# Side-chain changes in a minibinder against SecB

The target is SecB from Nitrosomonas nitrosa, a chaperone of bacterial protein export. The site is formed mainly by β-strands, which a 90-residue minibinder meets with helices 1 and 3. All structures and effects described here come from computation, not experiment.

Target sequence: MLPSLIQLIKICFVGIKVWPHDPDRPTVQDATSFDFNGVEIQEGSETHILNNDEDQSFYRVILRVSIANRVGKIAPYDVDVCVYGDFHINKNVPIEEREDLITVNGCSMLYGAIREQVMTLSARSIHGMLILPTVHFRDKIKKREEPPSRKQPKTRKPKASG

Starting binder: SIAETNRLFGIVLIATVLDFLRLFENSPDDSPELKEALRKARAARDAYRRFARLADEGDPDADAAYLDFKQAFKEFTEALTAWEKYLRRQ

The predicted pose of the binder on its target:
Amino acid sequence: MLPSLIQLIKICFVGIKVWPHDPDRPTVQDATSFDFNGVEIQEGSETHILNNDEDQSFYRVILRVSIANRVGKIAPYDVDVCVYGDFHINKNVPIEEREDLITVNGCSMLYGAIREQVMTLSARSIHGMLILPTVHFRDKIKKREEPPSRKQPKTRKPKASG
Amino acid sequence: SIAETNRLFGIVLIATVLDFLRLFENSPDDSPELKEALRKARAARDAYRRFARLADEGDPDADAAYLDFKQAFKEFTEALTAWEKYLRRQ
Repeated sequence: MLPSLIQLIKICFVGIKVWPHDPDRPTVQDATSFDFNGVEIQEGSETHILNNDEDQSFYRVILRVSIANRVGKIAPYDVDVCVYGDFHINKNVPIEEREDLITVNGCSMLYGAIREQVMTLSARSIHGMLILPTVHFRDKIKKREEPPSRKQPKTRKPKASG
Repeated sequence: SIAETNRLFGIVLIATVLDFLRLFENSPDDSPELKEALRKARAARDAYRRFARLADEGDPDADAAYLDFKQAFKEFTEALTAWEKYLRRQ
């Protein structure tokens, strides 16, 4: 087994909130085997370059995942977790690919850490152990880096506004 | 909310700036690169303090102040990188 081109150097939880949703509601299920289909799960992330030399080898990813239980299907717990990780990426990776690879792989690694924390905190809690679903982060990157084909839109404005 | 997210992300970024200041503001190294990194760190700290105050007051300018803080943080990491490159050449 060979080490990845991206290595997690440091991980730090900024805040962790796992709180039982109201047990007096008839639709609250045991968290074991809970089906997340229909649950509103919110996330946000930022990626920052920490070392800005010609190698651009060190990045920070910050990830927040929350279940506020305000809309959609109700989960057994309210969840709000914010974590960051510092990553090294091998300089053999082309410089133009590094941020996207860090964001996709970094968010995936950090989400796994969030899942483990939520499992640990809920394991002995009133509704039982909650296991957050597996997710994919690839789609976030496509939206953010979209414009490789800077075709002039037909509504070409003067460019005085962004 | 976006405001809550910005407040949390600001904590992450300012912690790095404050750690740098704690470790190096009294350093005997007088290189221009370290002095510039210290100057940028203090500027980022000032931008953070303005953001945090506006956010805690619920001021509508808090989101713009967060963007200003992120720019100052980026400039700090650029100065820090220049100092680290200087050190590697020593």

Initially, helix 1 lies across target residues including Arg60, Ile62, Arg64 and Cys82, while helix 3 follows the target from Glu46 to Asp53. Every change is made in the binder, and each variant is compared with the running best.

## Helix 1 near target Arg60 and Ile62

Predicted affinity for the target after Ala15Glu and Thr16Val: improved. Binder Ala15 has no stable contact, whereas Glu15 grazes target Lys10, Arg60 and Tyr84. Val16 gives up threonine's hydrogen bond to Arg60, but binder Val12 gains a backbone hydrogen bond to that arginine. An acid may suit this basic patch, although neither change is tested alone. Both are carried forward.

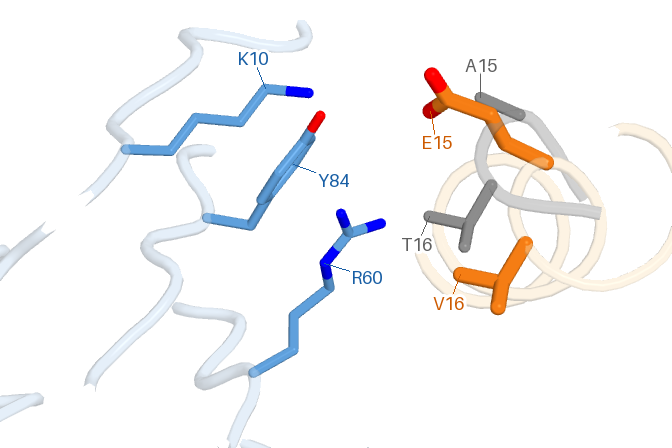
Ala15Glu and Thr16Val beside target Lys10, Arg60 and Tyr84, with old side chains gray, new ones orange and target residues blue. These views use one predicted model apiece and draw its polar contacts as dashes; some don't hold up in repeat predictions, and the text doesn't count them.

Introducing Phe9Met and Leu13His sharply decreases predicted affinity. In the running best, binder Phe9 covers target Gly44, Ser45, Glu46, Ile62, Arg64 and Cys82, and Leu13 rests against His48 and Ile62. The variant cannot be placed reliably, perhaps because both changes disturb the nonpolar cover over Ile62.

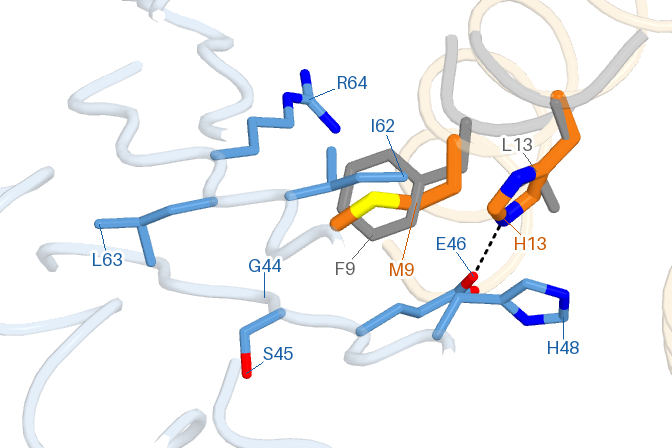
Phe9Met and Leu13His with target Gly44, Glu46, His48 and Ile62.

The result for Val12Ala is improved predicted binding. Alanine keeps the backbone hydrogen bond to target Arg60 and the contacts with Ile62 and Tyr84, giving up only valine's packing against Arg60. Binder Ile11 now reaches target Val14, and Glu15 forms a salt bridge with target Lys10. The smaller side chain may let the helix settle more snugly. Ala12 joins the running best.

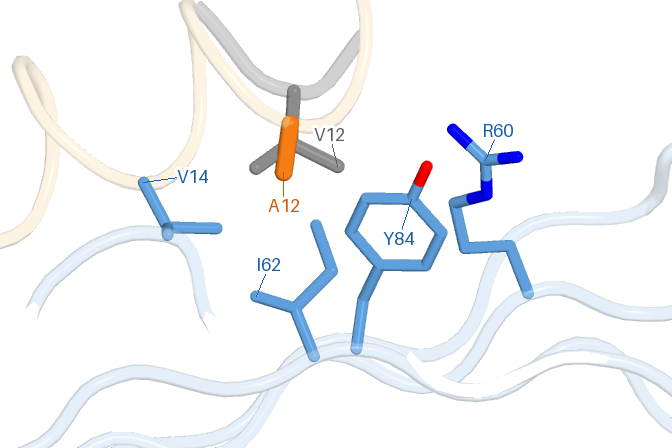
Val12Ala with target Val14, Arg60, Ile62 and Tyr84.

## The early turns of helix 1

Once Leu8Gln is in the sequence, affinity is expected to be lower. Leucine lies against target Arg64 and Cys82, but glutamine retains only Cys82, and binder Glu15 loses its salt bridge to Lys10. A polar amide is probably a poorer partner for the aliphatic stretch of the arginine.

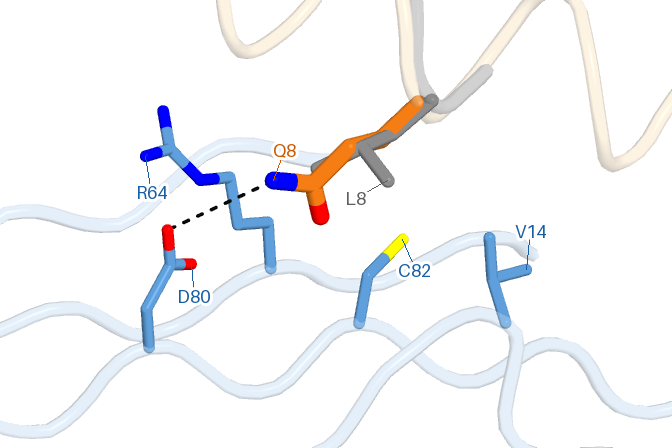
Leu8Gln with target Val14, Arg64, Asp80 and Cys82.

Predicted affinity after Glu4Asp and Ala12Lys: greatly reduced. No dependable binding arrangement emerges. Aspartate may be too short to keep the salt bridge from binder Glu4 to target Arg64, while lysine brings bulk and positive charge next to target Ile62 and Arg60. Either change could be responsible.

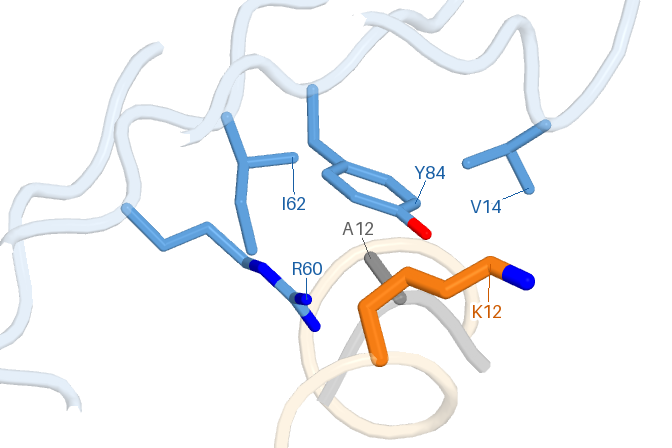
Ala12Lys with target Val14, Arg60, Ile62 and Tyr84.

Introducing Phe9Met alone decreases predicted affinity. Methionine still touches target Ser45, Glu46 and Ile62 but misses Gly44, Arg64 and Cys82, suggesting that a flexible chain cannot replace the broad ring. The loss is milder than when Leu13His accompanies it.

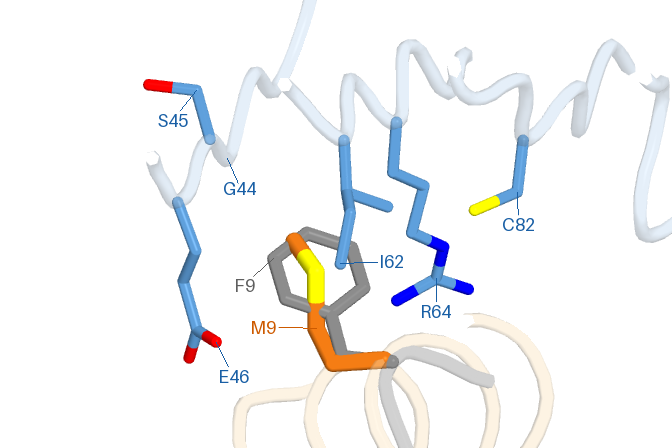
Phe9Met with target Gly44, Glu46, Ile62, Arg64 and Cys82.

The result for Phe9Tyr is poorer predicted binding. Tyrosine hydrogen-bonds to the backbone of target Gly44 and Ser45, yet loses contact with Arg64 and Cys82. Binder Phe73 and Thr77 also lose their packing against target His48 and Ile49. Accommodating the hydroxyl may shift the ring at a cost that the new bonds do not repay.

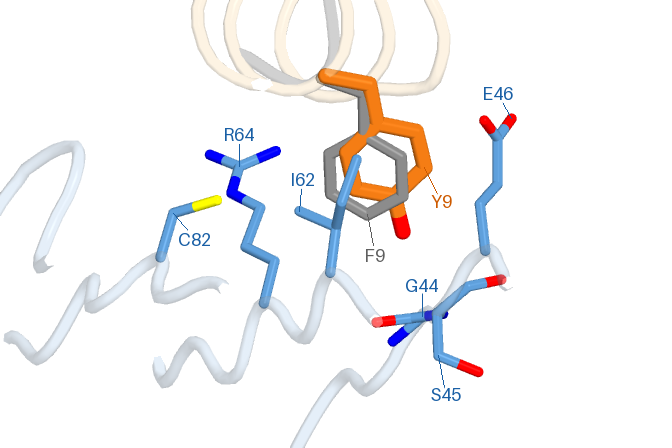
Phe9Tyr with target Gly44, Ser45, Ile62, Arg64 and Cys82.

Once Glu4Gln and Phe9Glu are in the sequence, affinity is expected to be much lower. The binder's position becomes uncertain. Glutamine lacks the charge for a salt bridge with target Arg64, and glutamate replaces the ring with an acid near target Glu46. Both are plausible causes.

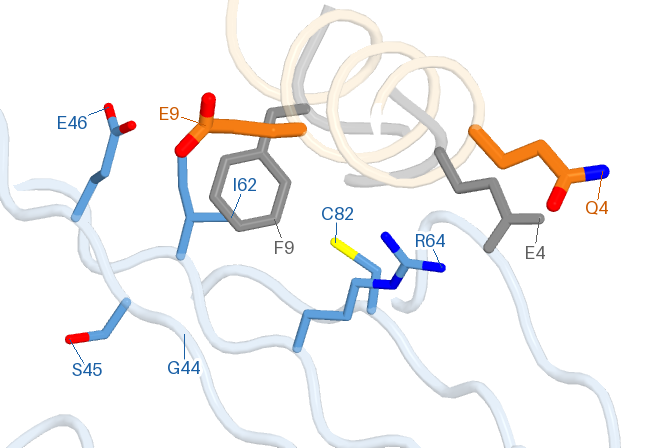
Glu4Gln and Phe9Glu with target Glu46, Ile62, Arg64 and Cys82.

## The contact face of helix 1

Predicted affinity after Leu13Gln: greatly reduced. Glutamine touches target His48 and Ile62 just as leucine does, although binder Lys70 loses its contact with His48. The contacts alone do not explain so large a drop; shielding a polar amide from water may be the cost.

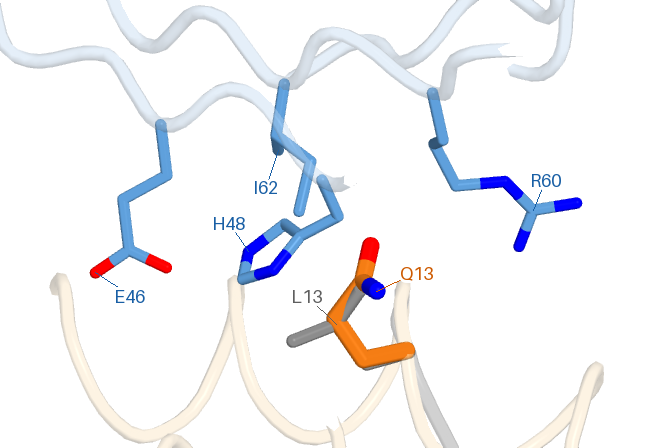
Leu13Gln with target Glu46, His48, Arg60 and Ile62.

Introducing Phe9Leu and Glu15Ile sharply decreases predicted affinity. The model offers no trustworthy placement. Leucine has less surface than the ring it replaces, and isoleucine cannot reproduce the salt bridges from binder Glu15 to target Lys10 and Arg60, or its hydrogen bond to Tyr84. This variant does not separate the two effects.

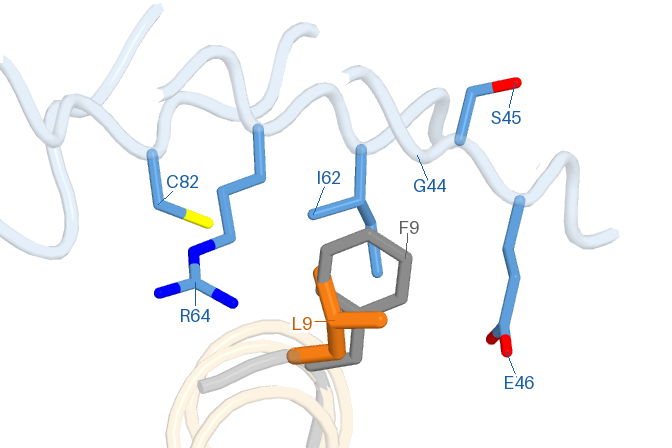
Phe9Leu, overlaid on the earlier design's pose, with target Gly44, Glu46, Ile62 and Arg64.

The result for Thr5Lys and Leu8His is far poorer predicted binding. Lysine trades threonine's hydrogen bond and packing with target Arg64 for a salt bridge with Glu46. Histidine touches target Val14 and Cys82 but leaves Arg64, and binder Ser1 loses its backbone hydrogen bond to the same arginine. This joint retreat from Arg64 probably outweighs the new charge pair.

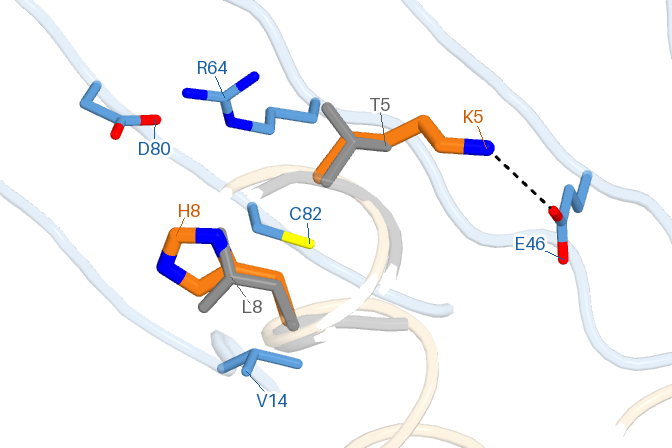
Thr5Lys and Leu8His with target Val14, Glu46, Arg64 and Cys82.

## Helices 1 and 3 across the strands

Once Leu13Glu and Tyr66Arg are in the sequence, affinity is expected to be much lower. The complex cannot be modelled with confidence. Glutamate puts charge where leucine meets target His48 and Ile62, and arginine removes a tyrosine that lies against target Glu46 and hydrogen-bonds to it. The Leu13Gln result makes position 13 a suspect, but Tyr66Arg may contribute.

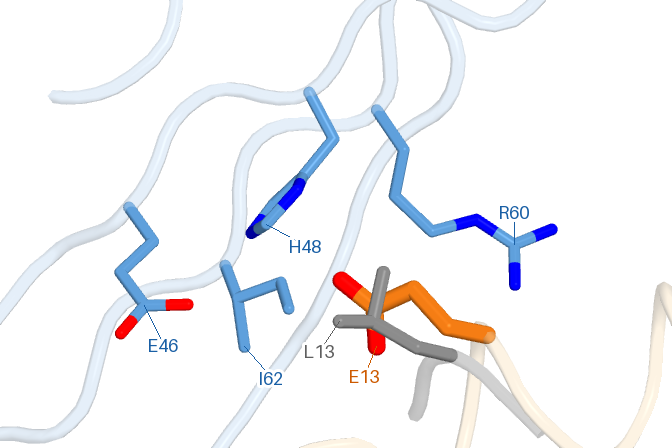
Leu13Glu, overlaid on the earlier design's pose, with target Glu46, His48, Arg60 and Ile62.

Predicted affinity after Ala12Glu: greatly reduced. Alanine sits against target Ile62 and Tyr84, whereas the glutamate variant finds no clear placement, even with target Arg60 nearby as a potential partner. Together with the valine and lysine variants, this suggests a tight, nonpolar space.

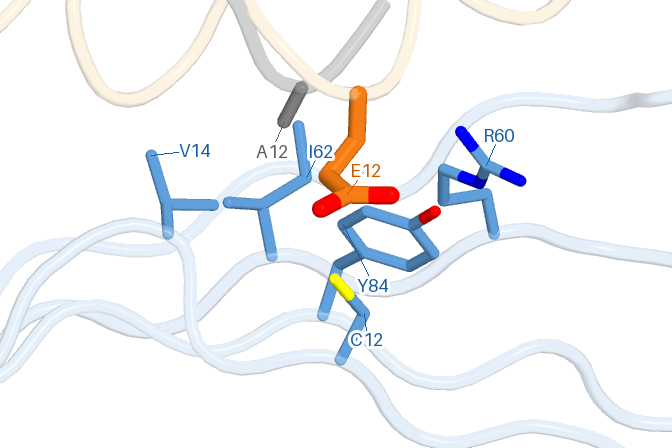
Ala12Glu, overlaid on the earlier design's pose, with target Val14, Arg60, Ile62 and Tyr84.

Introducing Phe9Arg and Lys85Arg sharply decreases predicted affinity. Binder Arg9 forms a salt bridge with target Glu46 and touches Ile62, but abandons the ring's other partners. Arg85 exchanges lysine's contact with target Asp53 for a hydrogen bond to the Asn52 backbone. Binder Phe73 and Thr77 detach from target His48 and Ile49. Loss of the ring is a likely contributor, though it is not isolated here.

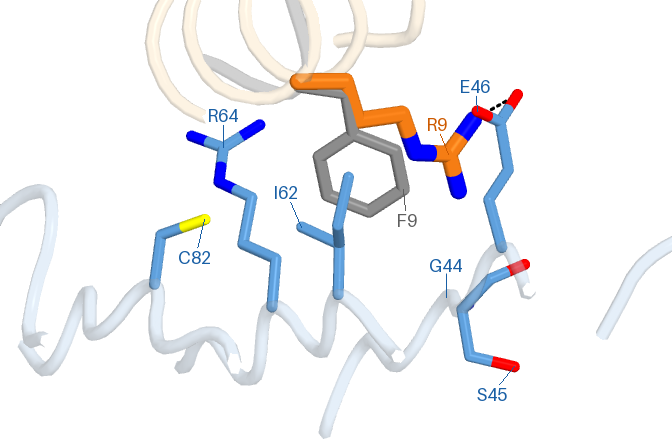
Phe9Arg with target Gly44, Glu46, Ile62, Arg64 and Cys82.

The result for Glu15Tyr and Glu84Asn is improved predicted binding. Binder Tyr15 makes no lasting contact, giving up glutamate's links to target Lys10, Arg60 and Tyr84. Binder Asn84 only brushes target Asn51, to which glutamate is hydrogen-bonded. These contacts do not explain the gain, but they suggest that neither glutamate is essential. Both changes are retained.

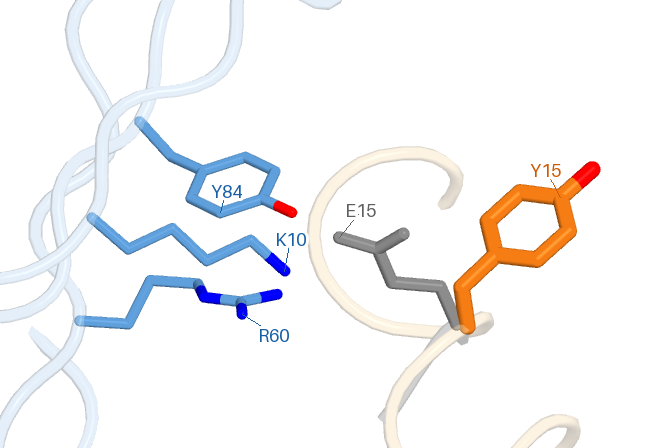
Glu15Tyr with target Lys10, Arg60 and Tyr84.

## The complex as a whole

The best design carries Val12Ala, Glu15Tyr, Thr16Val and Glu84Asn. It is predicted to bind far better than the starting binder, and its interface is modelled with confidence.

Final binder: SIAETNRLFGIALIYVVLDFLRLFENSPDDSPELKEALRKARAARDAYRRFARLADEGDPDADAAYLDFKQAFKEFTEALTAWNKYLRRQ

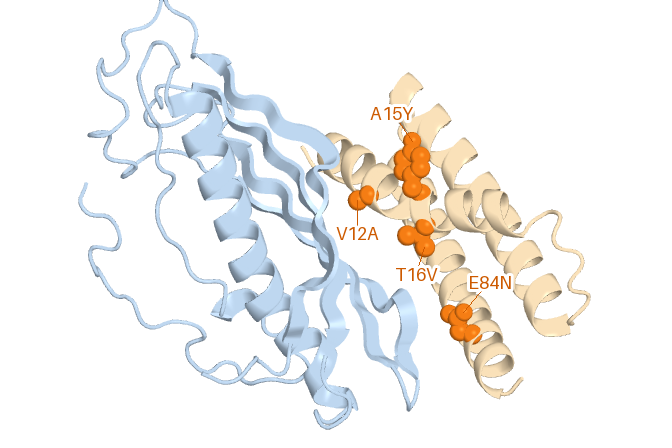
The final complex, with the target pale blue, the binder pale orange and side chains that differ from the start as orange spheres.

The predictions favor a nonpolar face on binder helix 1: leucine at 8 against target Arg64 and Cys82, phenylalanine at 9 spanning Gly44 to Glu46 and Ile62, a small alanine at 12, and leucine at 13 against His48 and Ile62. They also favor keeping binder Glu4 and Thr5 on target Arg64 and binder Tyr66 on target Glu46, although these are altered only in paired changes.

On helix 3, binder Lys70, Lys85 and Arg88 complement target Glu46, Glu54, Asp53 and Asp55, while Phe73 and Thr77 meet target Leu50; these contacts are largely untested. Binder positions 15, 16 and 84 appear not to need their polar bonds. The changes to avoid are polar or charged side chains at 8, 9, 12 and 13, extra bulk at 12, and new hydrogen bonds or salt bridges gained at the expense of nonpolar packing.